# Editing a nanobody against a phosphoribosyltransferase domain-containing protein

A single tryptophan stands out at this site, on a loop among arginines, histidines, acidic residues and hydrophobic patches. It belongs to the target, a phosphoribosyltransferase domain-containing protein from Alcaligenaceae.

Target sequence: MLRALVPSDCPLCAARSRGGLLCAACEESVCWAARTPASLGLPWRCGRCALPLPEHDTACPDCAERATAFERTIIAFDYAPPADALILQLKNGLRYGRADLLGNLLAEAVRHHVLPLAPATVLVPIPASTASLRRRGFNPAAEIARALGRDLELPVRRDLLRRDREQAKQSSLGRLGRRQAAQNLYASSPRARGLHIGLVDDVMTTGSTMHAAAAALRAAGAASVVALAAARTPGQFPAAPPRRPRAEWRG

Starting nanobody: AVQLQASGGGFVQPGGSLRLSCAASGFTFSSFYMGWFRQAPGKEREFVSYITDLGLTTYYADSVKGRFTISRDNSKNTVYLQMNSLRAEDTATYYCAKAQSYLMTDVQEAVSYWGQGTQVTVSS

A model of the two together, with the target as the first chain:
């Protein structure tokens, strides 16, 4: 509350802002495609994995080929310039300010979504690898989940999901070997039984990590899993452009 | 071409039950959300219920929560609405709807195709 009153510069355009937040214009510009119904001319989006789709009634190419253990995905923005800078800033040392911002943006996306989270949803961050923690010193998903849980008044549980083994050297594995390694990456506590889970990550790319984590939670008896990611990479279809000219953003 | 064929309407006394069905064709049924809406004479069409593509999540208008149950059978390309404890204010034409799966605040704007309606009349 007191932090929200502190003057600051917008992380994207340097205009006047507060508490490290985006200014209203930048927030609208970068979150537009994830918050606005198709009736306002934006591209359609897959409800299961949040992939942008080129036309209405397009079946999602990723979800048509693969079942997911999470039932739907909510995102704050597409992982594309300029908004991808917010994720990079978090990973490169602006840990707390950017986690609070990303958690706030994701909380607003949850509030805009017509299908609410189940009552008593618990938030579960996807665990980072040991190598990633050693390199970066924190788990970005966990920091986003903390801020999201504070904003939505939902509990965060870090004890329900762990990495079950070190990720194999992915550059030396074939496509099948990488898929099999992802399938066994996570294990869930039996305390997940009966819980409605909001599974949190910073960026959703192919959804394979989210699927593997959700599958572990479902195997432990979780009643439902909703994926919550700050950003979604576009697949074979480009993300919608921002509504503001690029000349207004820092470089 | 997309077709949504709703059936199962009729006359029923207050407190009674009806089950509506909507048979779908012309699209990949299991990739889309489905819903029911209704419209009474002289009123705007209103949301009744949605069901997600795999049937794992359902959502209801407050006015029908606890009395109506939406379900789907993806092997039969059919969505259902079980209506129990019917009241006179449930009298309306009920419409099956095909909806996009990423739903934001405007549920009617998410609908890409409307079925033909089926009449439900609740009267003593």
């Amino acid at each position: 509350m007191l932090r929200a009153l502190v003057p600051s510069d917008c992380p994207l355009c340097a205009a006047r802002s507060r508490g490290g937040l985006l200014c209203a214009a930048c927030e609208e510009s970068v979150c537009w495609a994830a918050r606005t119904p198709a009736s306002l001319g934006l591209p359609w989006r897959c409800g299961r994995c949040a992939l942008p789709l080129p036309e209405h009634d397009t079946a999602c190419p990723d979800c048509a080929e693969r079942a997911t253990a999470f039932e739907r995905t909510i995102i704050a923005f597409d992982y594309a310039p300029p908004a991808d800078a917010l994720i990079l800033q978090l990973k490169n040392g602006l840990r707390y300010g950017r986690a609070d911002l990303l958690g706030n943006l994701l909380a607003e996306a949850v509030r805009h979504h017509v299908l609410p989270l189940a009552p008593a949803t618990v938030l579960v961050p996807i665990p980072a690898s040991t190598a990633s923690l050693r390199r970066r010193g924190f788990n970005p998903a966990a920091e986003i989940a903390r801020a999201l849980g504070r904003d939505l008044e939902l509990p965060v549980r870090r004890d329900l999901l762990r990495r079950d083994r070190e990720q194999a050297k992915q550059s030396s594995l074939g496509r099948l070997g990488r898929r099999q390694a992802a399938q066994n990456l996570y294990a869930s506590s039996p305390r997940a039984r009966g819980l409605h889970i909001g599974l949190v990550d910073d960026v959703m790319t192919t959804g394979s990590t989210m699927h593997a984590a959700a599958a572990a939670l479902r195997a432990a008896g979780a009643a439902s899993v909703v994926a919550l990611a700050a950003a979604r990479t576009p697949g074979q279809f480009p993300a919608a452009p921002p509504r503001r000219p690029r000349a207004e953003w820092r470089g | 071409a997309v077709q949504l064929q709703a059936s199962g309407g009729g006359f029923v006394q207050p407190g009674g039950s009806l089950r509506l069905s909507c048979a779908a064709s012309g699209f990949t049924f299991s990739s889309f959300y489905m819903g029911w809406f209704r419209q009474a004479p002289g009123k705007e069409r209103e949301f009744v219920s949605y069901i997600t593509d795999l049937g794992l999540t359902t959502y209801y208008a407050d006015s029908v929560k606890g009395r109506f149950t939406i379900s789907r059978d993806n092997s039969k390309n059919t969505v259902y609405l079980q209506m129990n404890s019917l009241r006179a204010e449930d009298t309306a034409t009920y419409y099956c709807a095909k909806a996009q799966s990423y739903l934001m605040t405007d549920v009617q704007e998410a609908v890409s195709y409307w079925g033909q309606g089926t009449q439900v009349t609740v009267s003593s």

All structures and binding changes here are computed predictions, not measurements. Numbering runs sequentially along each chain and follows no antibody scheme. Each mutant is made from the incumbent, the best binder so far, and compared with it.

## Y59M/K98W/S112H

Should Y59M/K98W/S112H be adopted, the target is predicted to be held far more weakly. In the incumbent, Tyr59 rests on target Leu115 and Pro116, and binder Lys98 forms a salt bridge with target Asp57. Tryptophan cannot supply that charge, which may contribute, but the mutant has no reliable modelled position to confirm it.

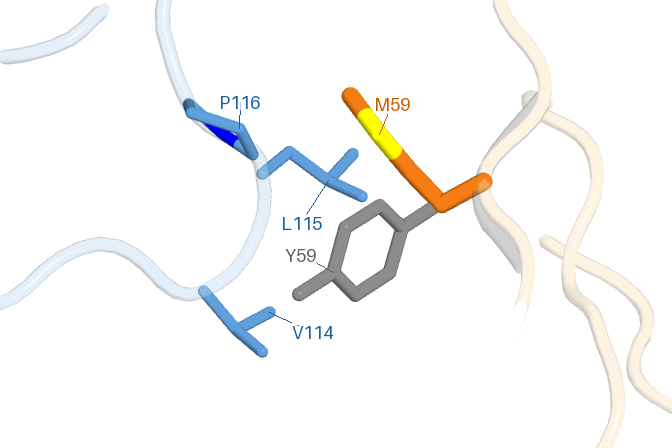
Y59M laid onto the earlier pose, with the old side chain gray, the new one orange, and target Val114, Leu115 and Pro116 blue. In every panel, a dashed line is a polar contact in that particular model; a bond that most other predictions lack is treated as absent in the text.

## L56K/S101T/Y102N

The predicted effect of L56K/S101T/Y102N on binding is a large reduction. The incumbent's Tyr102, in the third binding loop (CDR3), lies against target residues including Arg45, Ala50, Ile74 and His113, and hydrogen-bonds to the Ile75 backbone. Asparagine is probably too short to do both, though the new contacts are uncertain.

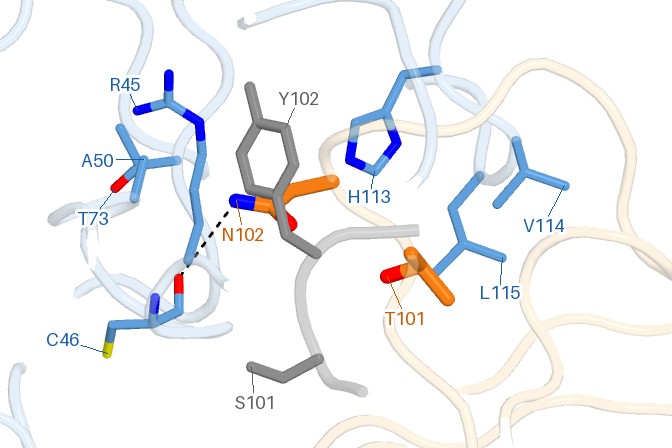
Y102N and S101T with target Arg45, Ala50 and His113.

## S30G/Y102W/V107Y

If the binder takes on S30G/Y102W/V107Y, engagement will likely be severely impaired. Tryptophan keeps position 102 aromatic but adds bulk and lacks tyrosine's hydroxyl. Binder Val107, which touches target Val114, also grows. Crowding at either place is plausible, but no dependable complex emerges.

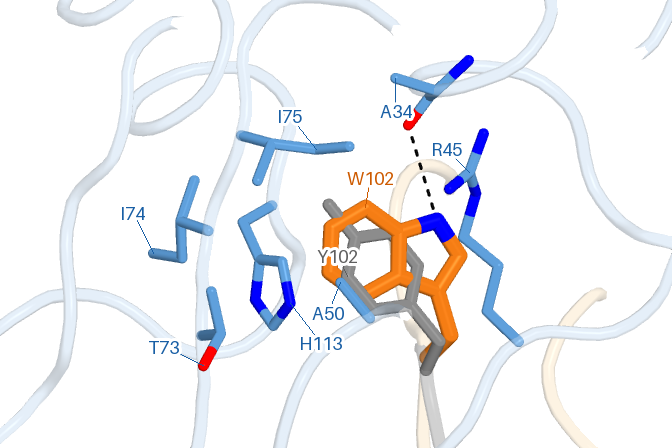
Y102W with target Arg45, Ile74 and Ile75.

## T57S/A99L/M104Y

With T57S/A99L/M104Y, the target is expected to be held more weakly. Binder Met104 fits against target Arg35, His112 and His113, where a rigid ring may adapt less well. Binder Ala99 has no stable target contact, and the mutant's uncertain placement leaves the cause open.

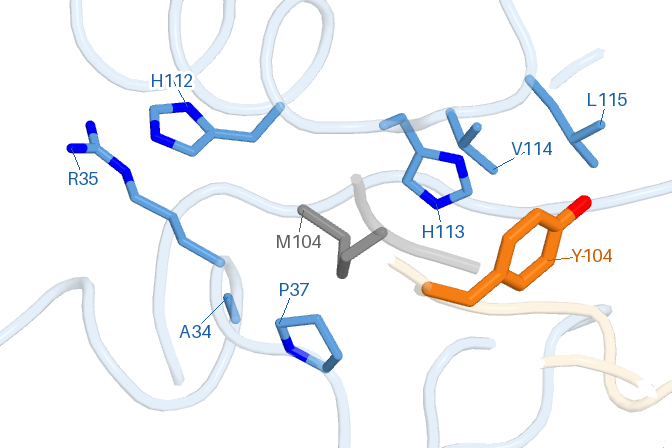
M104Y with target Arg35, His112 and His113.

## L56I/T57S/M104Y

The computed effect of L56I/T57S/M104Y is a reduction in binding. Binder positions 56 and 57, in CDR2, keep their contacts with target Glu71. The new Tyr104 lies on target Ala34 and Arg35 and gives up both histidines, a possible cost despite an added contact between binder Tyr50 and target Leu115.

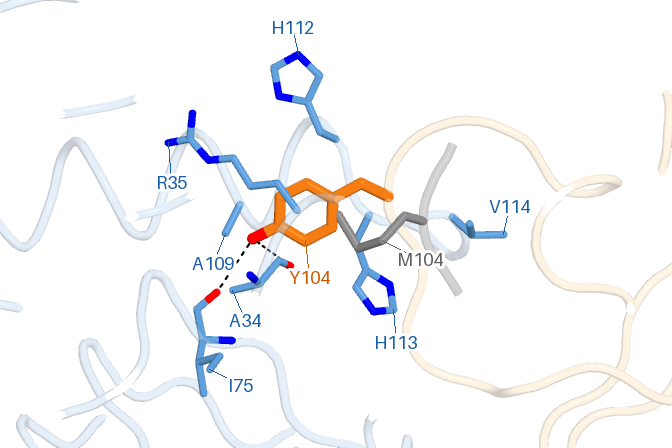
M104Y with target Ala34, Arg35, His112 and His113.

## Y102L/S112T/Y113H

If the binder carries Y102L/S112T/Y113H, engagement is predicted to fall sharply. Binder Ser112 only grazes the target and binder Tyr113 makes no lasting contact, so suspicion falls on position 102. Leucine is hydrophobic but offers neither ring nor hydroxyl; where it would sit is unresolved.

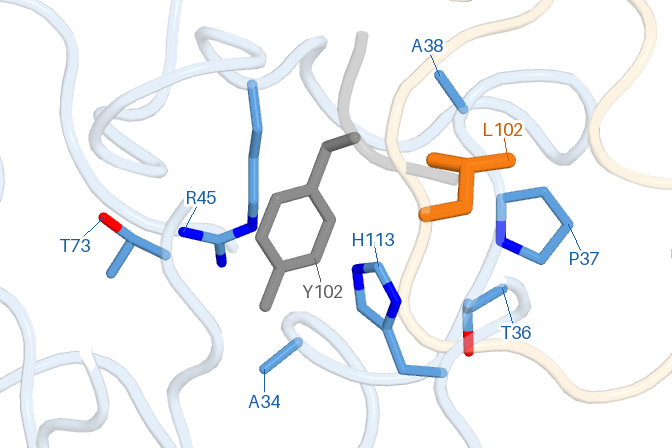
Y102L with target Arg45, Thr73 and His113.

## F32Y/Y59N/E109L

Should F32Y/Y59N/E109L be adopted, a much weaker hold is expected. Binder Phe32, in CDR1, touches target Asp57, and binder Glu109 touches target Ser39. A small polar asparagine at 59 may cover target Leu115 and Pro116 poorly, but without a trustworthy structure that remains an inference.

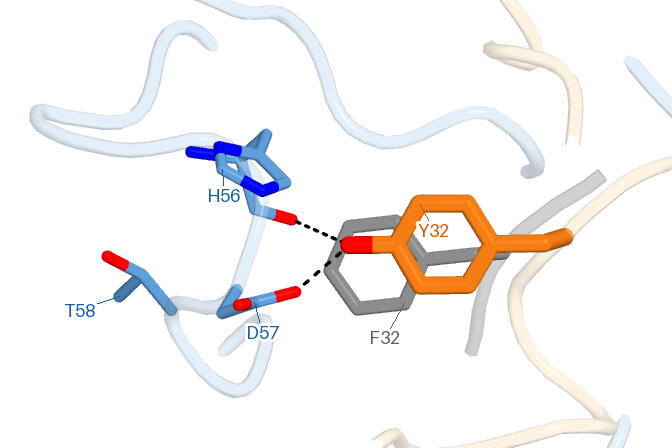
F32Y with target His56, Asp57 and Thr58.

## L56K/S101P/S112H

The predicted effect of L56K/S101P/S112H is reduced binding. Binder Leu56 sits against target Glu71, so lysine might seem a natural partner, yet no net benefit appears. Proline could distort CDR3 where Ser101 brushes target Arg45 through Gly47, although the mutant cannot be placed reliably.

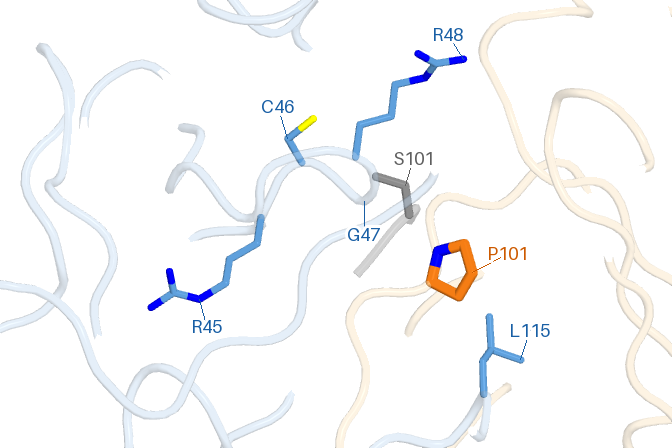
S101P with target Arg45, Cys46 and Gly47.

## T57S/Y59W/S112F

If the binder takes on T57S/Y59W/S112F, engagement is predicted to be enhanced. Its Trp59 still covers target Leu115 and Pro116, reaches Arg72 and hydrogen-bonds to the Pro116 backbone. Binder Ser57 adds a hydrogen bond from its backbone to target Glu71, and binder Phe112 settles against target Trp44 and His56.

The larger rings plausibly bury more surface, offsetting contacts that binder Leu103 loses with target Val114 and binder Met104 with target Arg35. All three edits pass into the new incumbent.

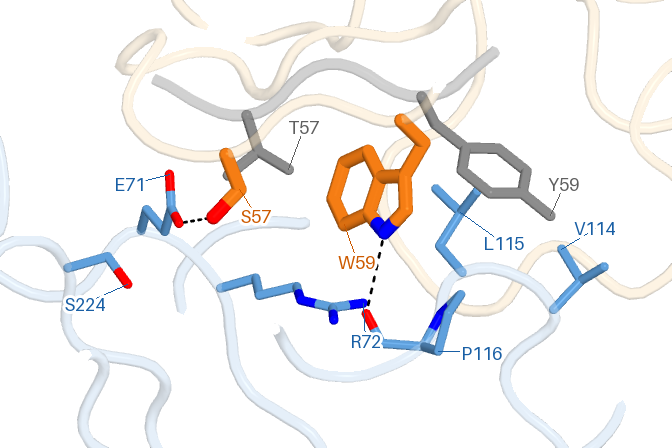
Y59W and T57S with target Glu71, Arg72, Leu115 and Pro116.

## L54Y/Y102K/L103T

With L54Y/Y102K/L103T, the target is predicted to be held far more weakly. In this incumbent, Leu54 touches target Glu71, and Leu103 meets target Arg35, Thr36 and His113. Lysine at 102 would bring positive charge near target Arg45, so repulsion is possible, though the resulting geometry is unclear.

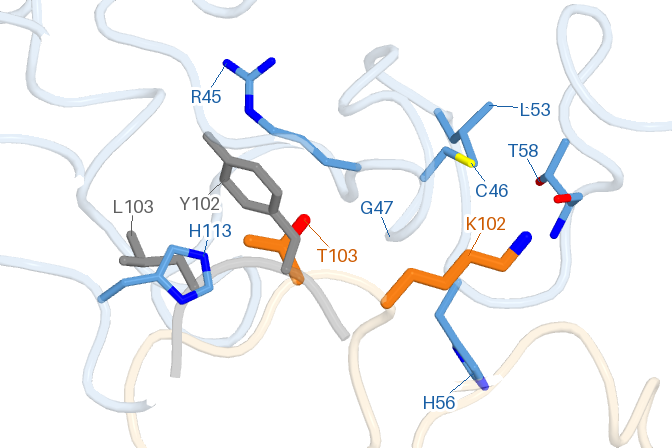
Y102K and L103T laid onto the earlier pose, with target Arg45, Gly47 and His113.

## T52N/Y102M/T105I

The computed effect of T52N/Y102M/T105I is a large loss of binding. Binder Thr52 hydrogen-bonds to target Glu71, and binder Thr105 touches target Pro37. Either contact could suffer, and no credible arrangement is found, but removing Tyr102 is what this mutant shares with several earlier steep losses.

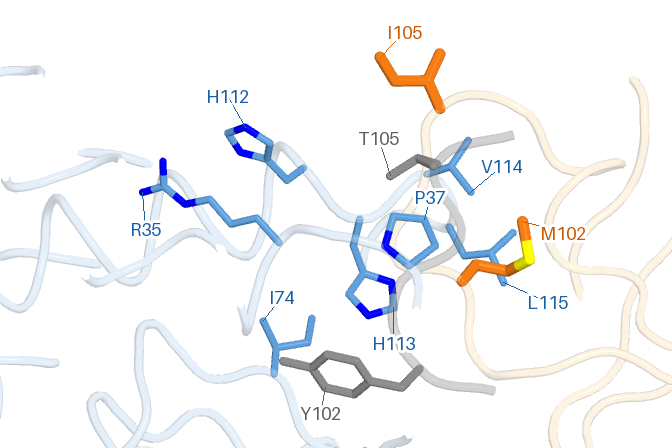
Y102M and T105I laid onto the earlier pose, with target Pro37, Ile74 and His113.

## S57R/L103F/F112Y

If the binder acquires S57R/L103F/F112Y, engagement will likely be greatly impaired. Arginine could pair with target Glu71, but its bulk may disrupt the close hydrogen bonding of binder Ser57. The other edits enlarge side chains already against the target. The model is too uncertain to separate these possibilities.

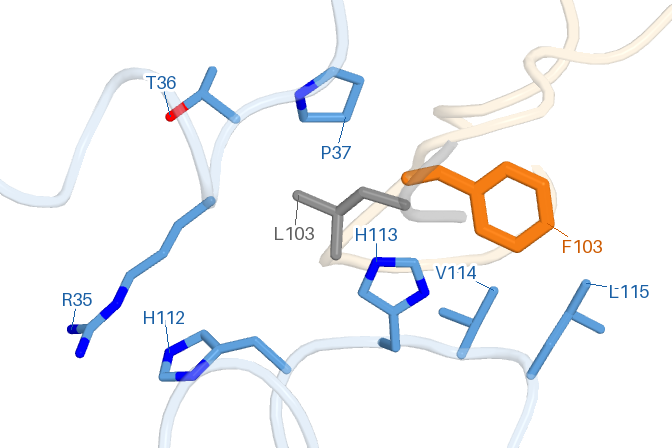
L103F with target Arg35, Thr36 and His113.

## S101Y/L103N/F112I

Should S101Y/L103N/F112I be adopted, the target is predicted to be held far more tightly. Where binder Ser101 bonds to the target's Gly47 backbone, Tyr101 lies on target Val114 and Leu115 and bonds to their backbone. Binder Asn103 keeps contact with target His113 and adds hydrogen bonds to the backbone of Ala34 and Arg35. Binder Ile112 leaves target Trp44, touching His56 and Asp57.

CDR1 also gains contacts with target Thr58 and Ala59, while binder Tyr33 and Met104 lose theirs with target Leu115. Satisfying exposed backbone groups may explain the gain, though no edit is isolated. This mutant becomes the incumbent.

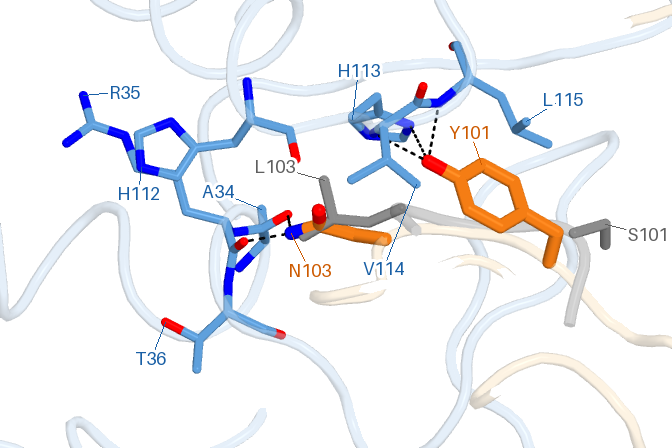
L103N and S101Y with target Ala34, Arg35, Val114 and Leu115.

## S57L/N103L/I112K

The expected effect of S57L/N103L/I112K is a reduction in binding. Both leucines still touch the target, but the hydrogen bonds from these positions to target Glu71, Ala34 and Arg35 disappear, as do CDR1's recent gains. Binder Lys112 lies on target Trp44 and His56. Packing seemingly does not replace the lost polar bonds.

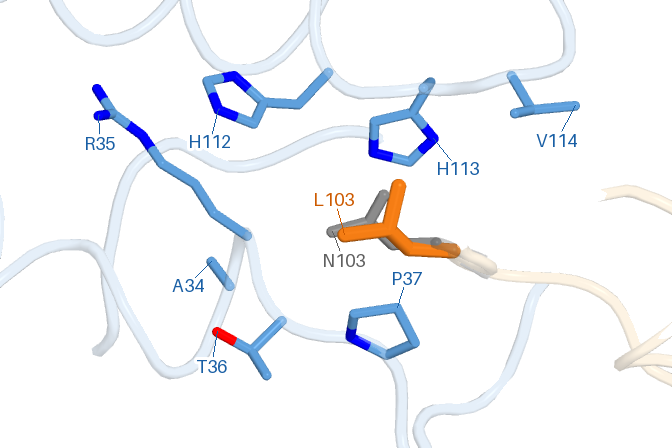
N103L with target Ala34, Arg35 and His113.

## S57T/W59F/Y102N

If the binder takes on S57T/W59F/Y102N, engagement is predicted to be strongly impaired. Its Thr57 preserves the bonds to target Glu71. Binder Phe59 keeps its packing but, lacking tryptophan's NH, loses the bond to target Pro116. Binder Asn102 retains only target Arg45 from tyrosine's broad network. These last two changes probably account for the decline.

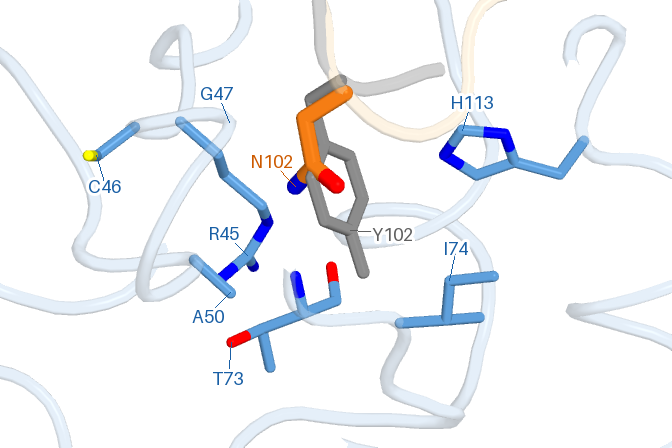
Y102N with target Arg45, Ala50, Ile74 and His113.

## What this target wants

The best design carries T57S/Y59W/S101Y/L103N/S112I and is predicted to bind far better than the start.

Final sequence: AVQLQASGGGFVQPGGSLRLSCAASGFTFSSFYMGWFRQAPGKEREFVSYITDLGLSTWYADSVKGRFTISRDNSKNTVYLQMNSLRAEDTATYYCAKAQYYNMTDVQEAVIYWGQGTQVTVSS

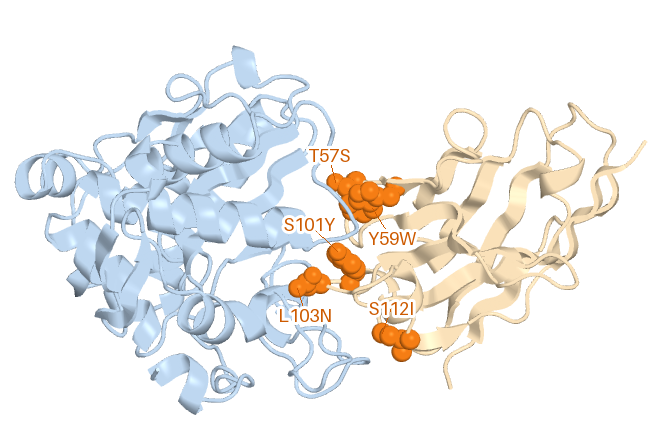
The final complex, with the target pale blue, the binder pale orange and side chains that differ from the start as orange spheres.

The predictions favor side chains that both pack and hydrogen-bond to the target's backbone: binder Trp59, Tyr101, Tyr102 and Asn103. They also favor a small hydroxyl residue at binder position 57, facing target Glu71. Isoleucine is accommodated at 112, and the best design retains salt bridges from binder Asp53 and Lys98 to target Arg48 and Asp57, respectively.

Above all, the predictions argue against replacing binder Tyr102, since every mutant that does so fares far worse. They also discourage bulky residues at 57, tyrosine at 104, and trading hydrogen bonds for hydrophobic contact alone. Because the edits always come in groups, each of these preferences remains an inference.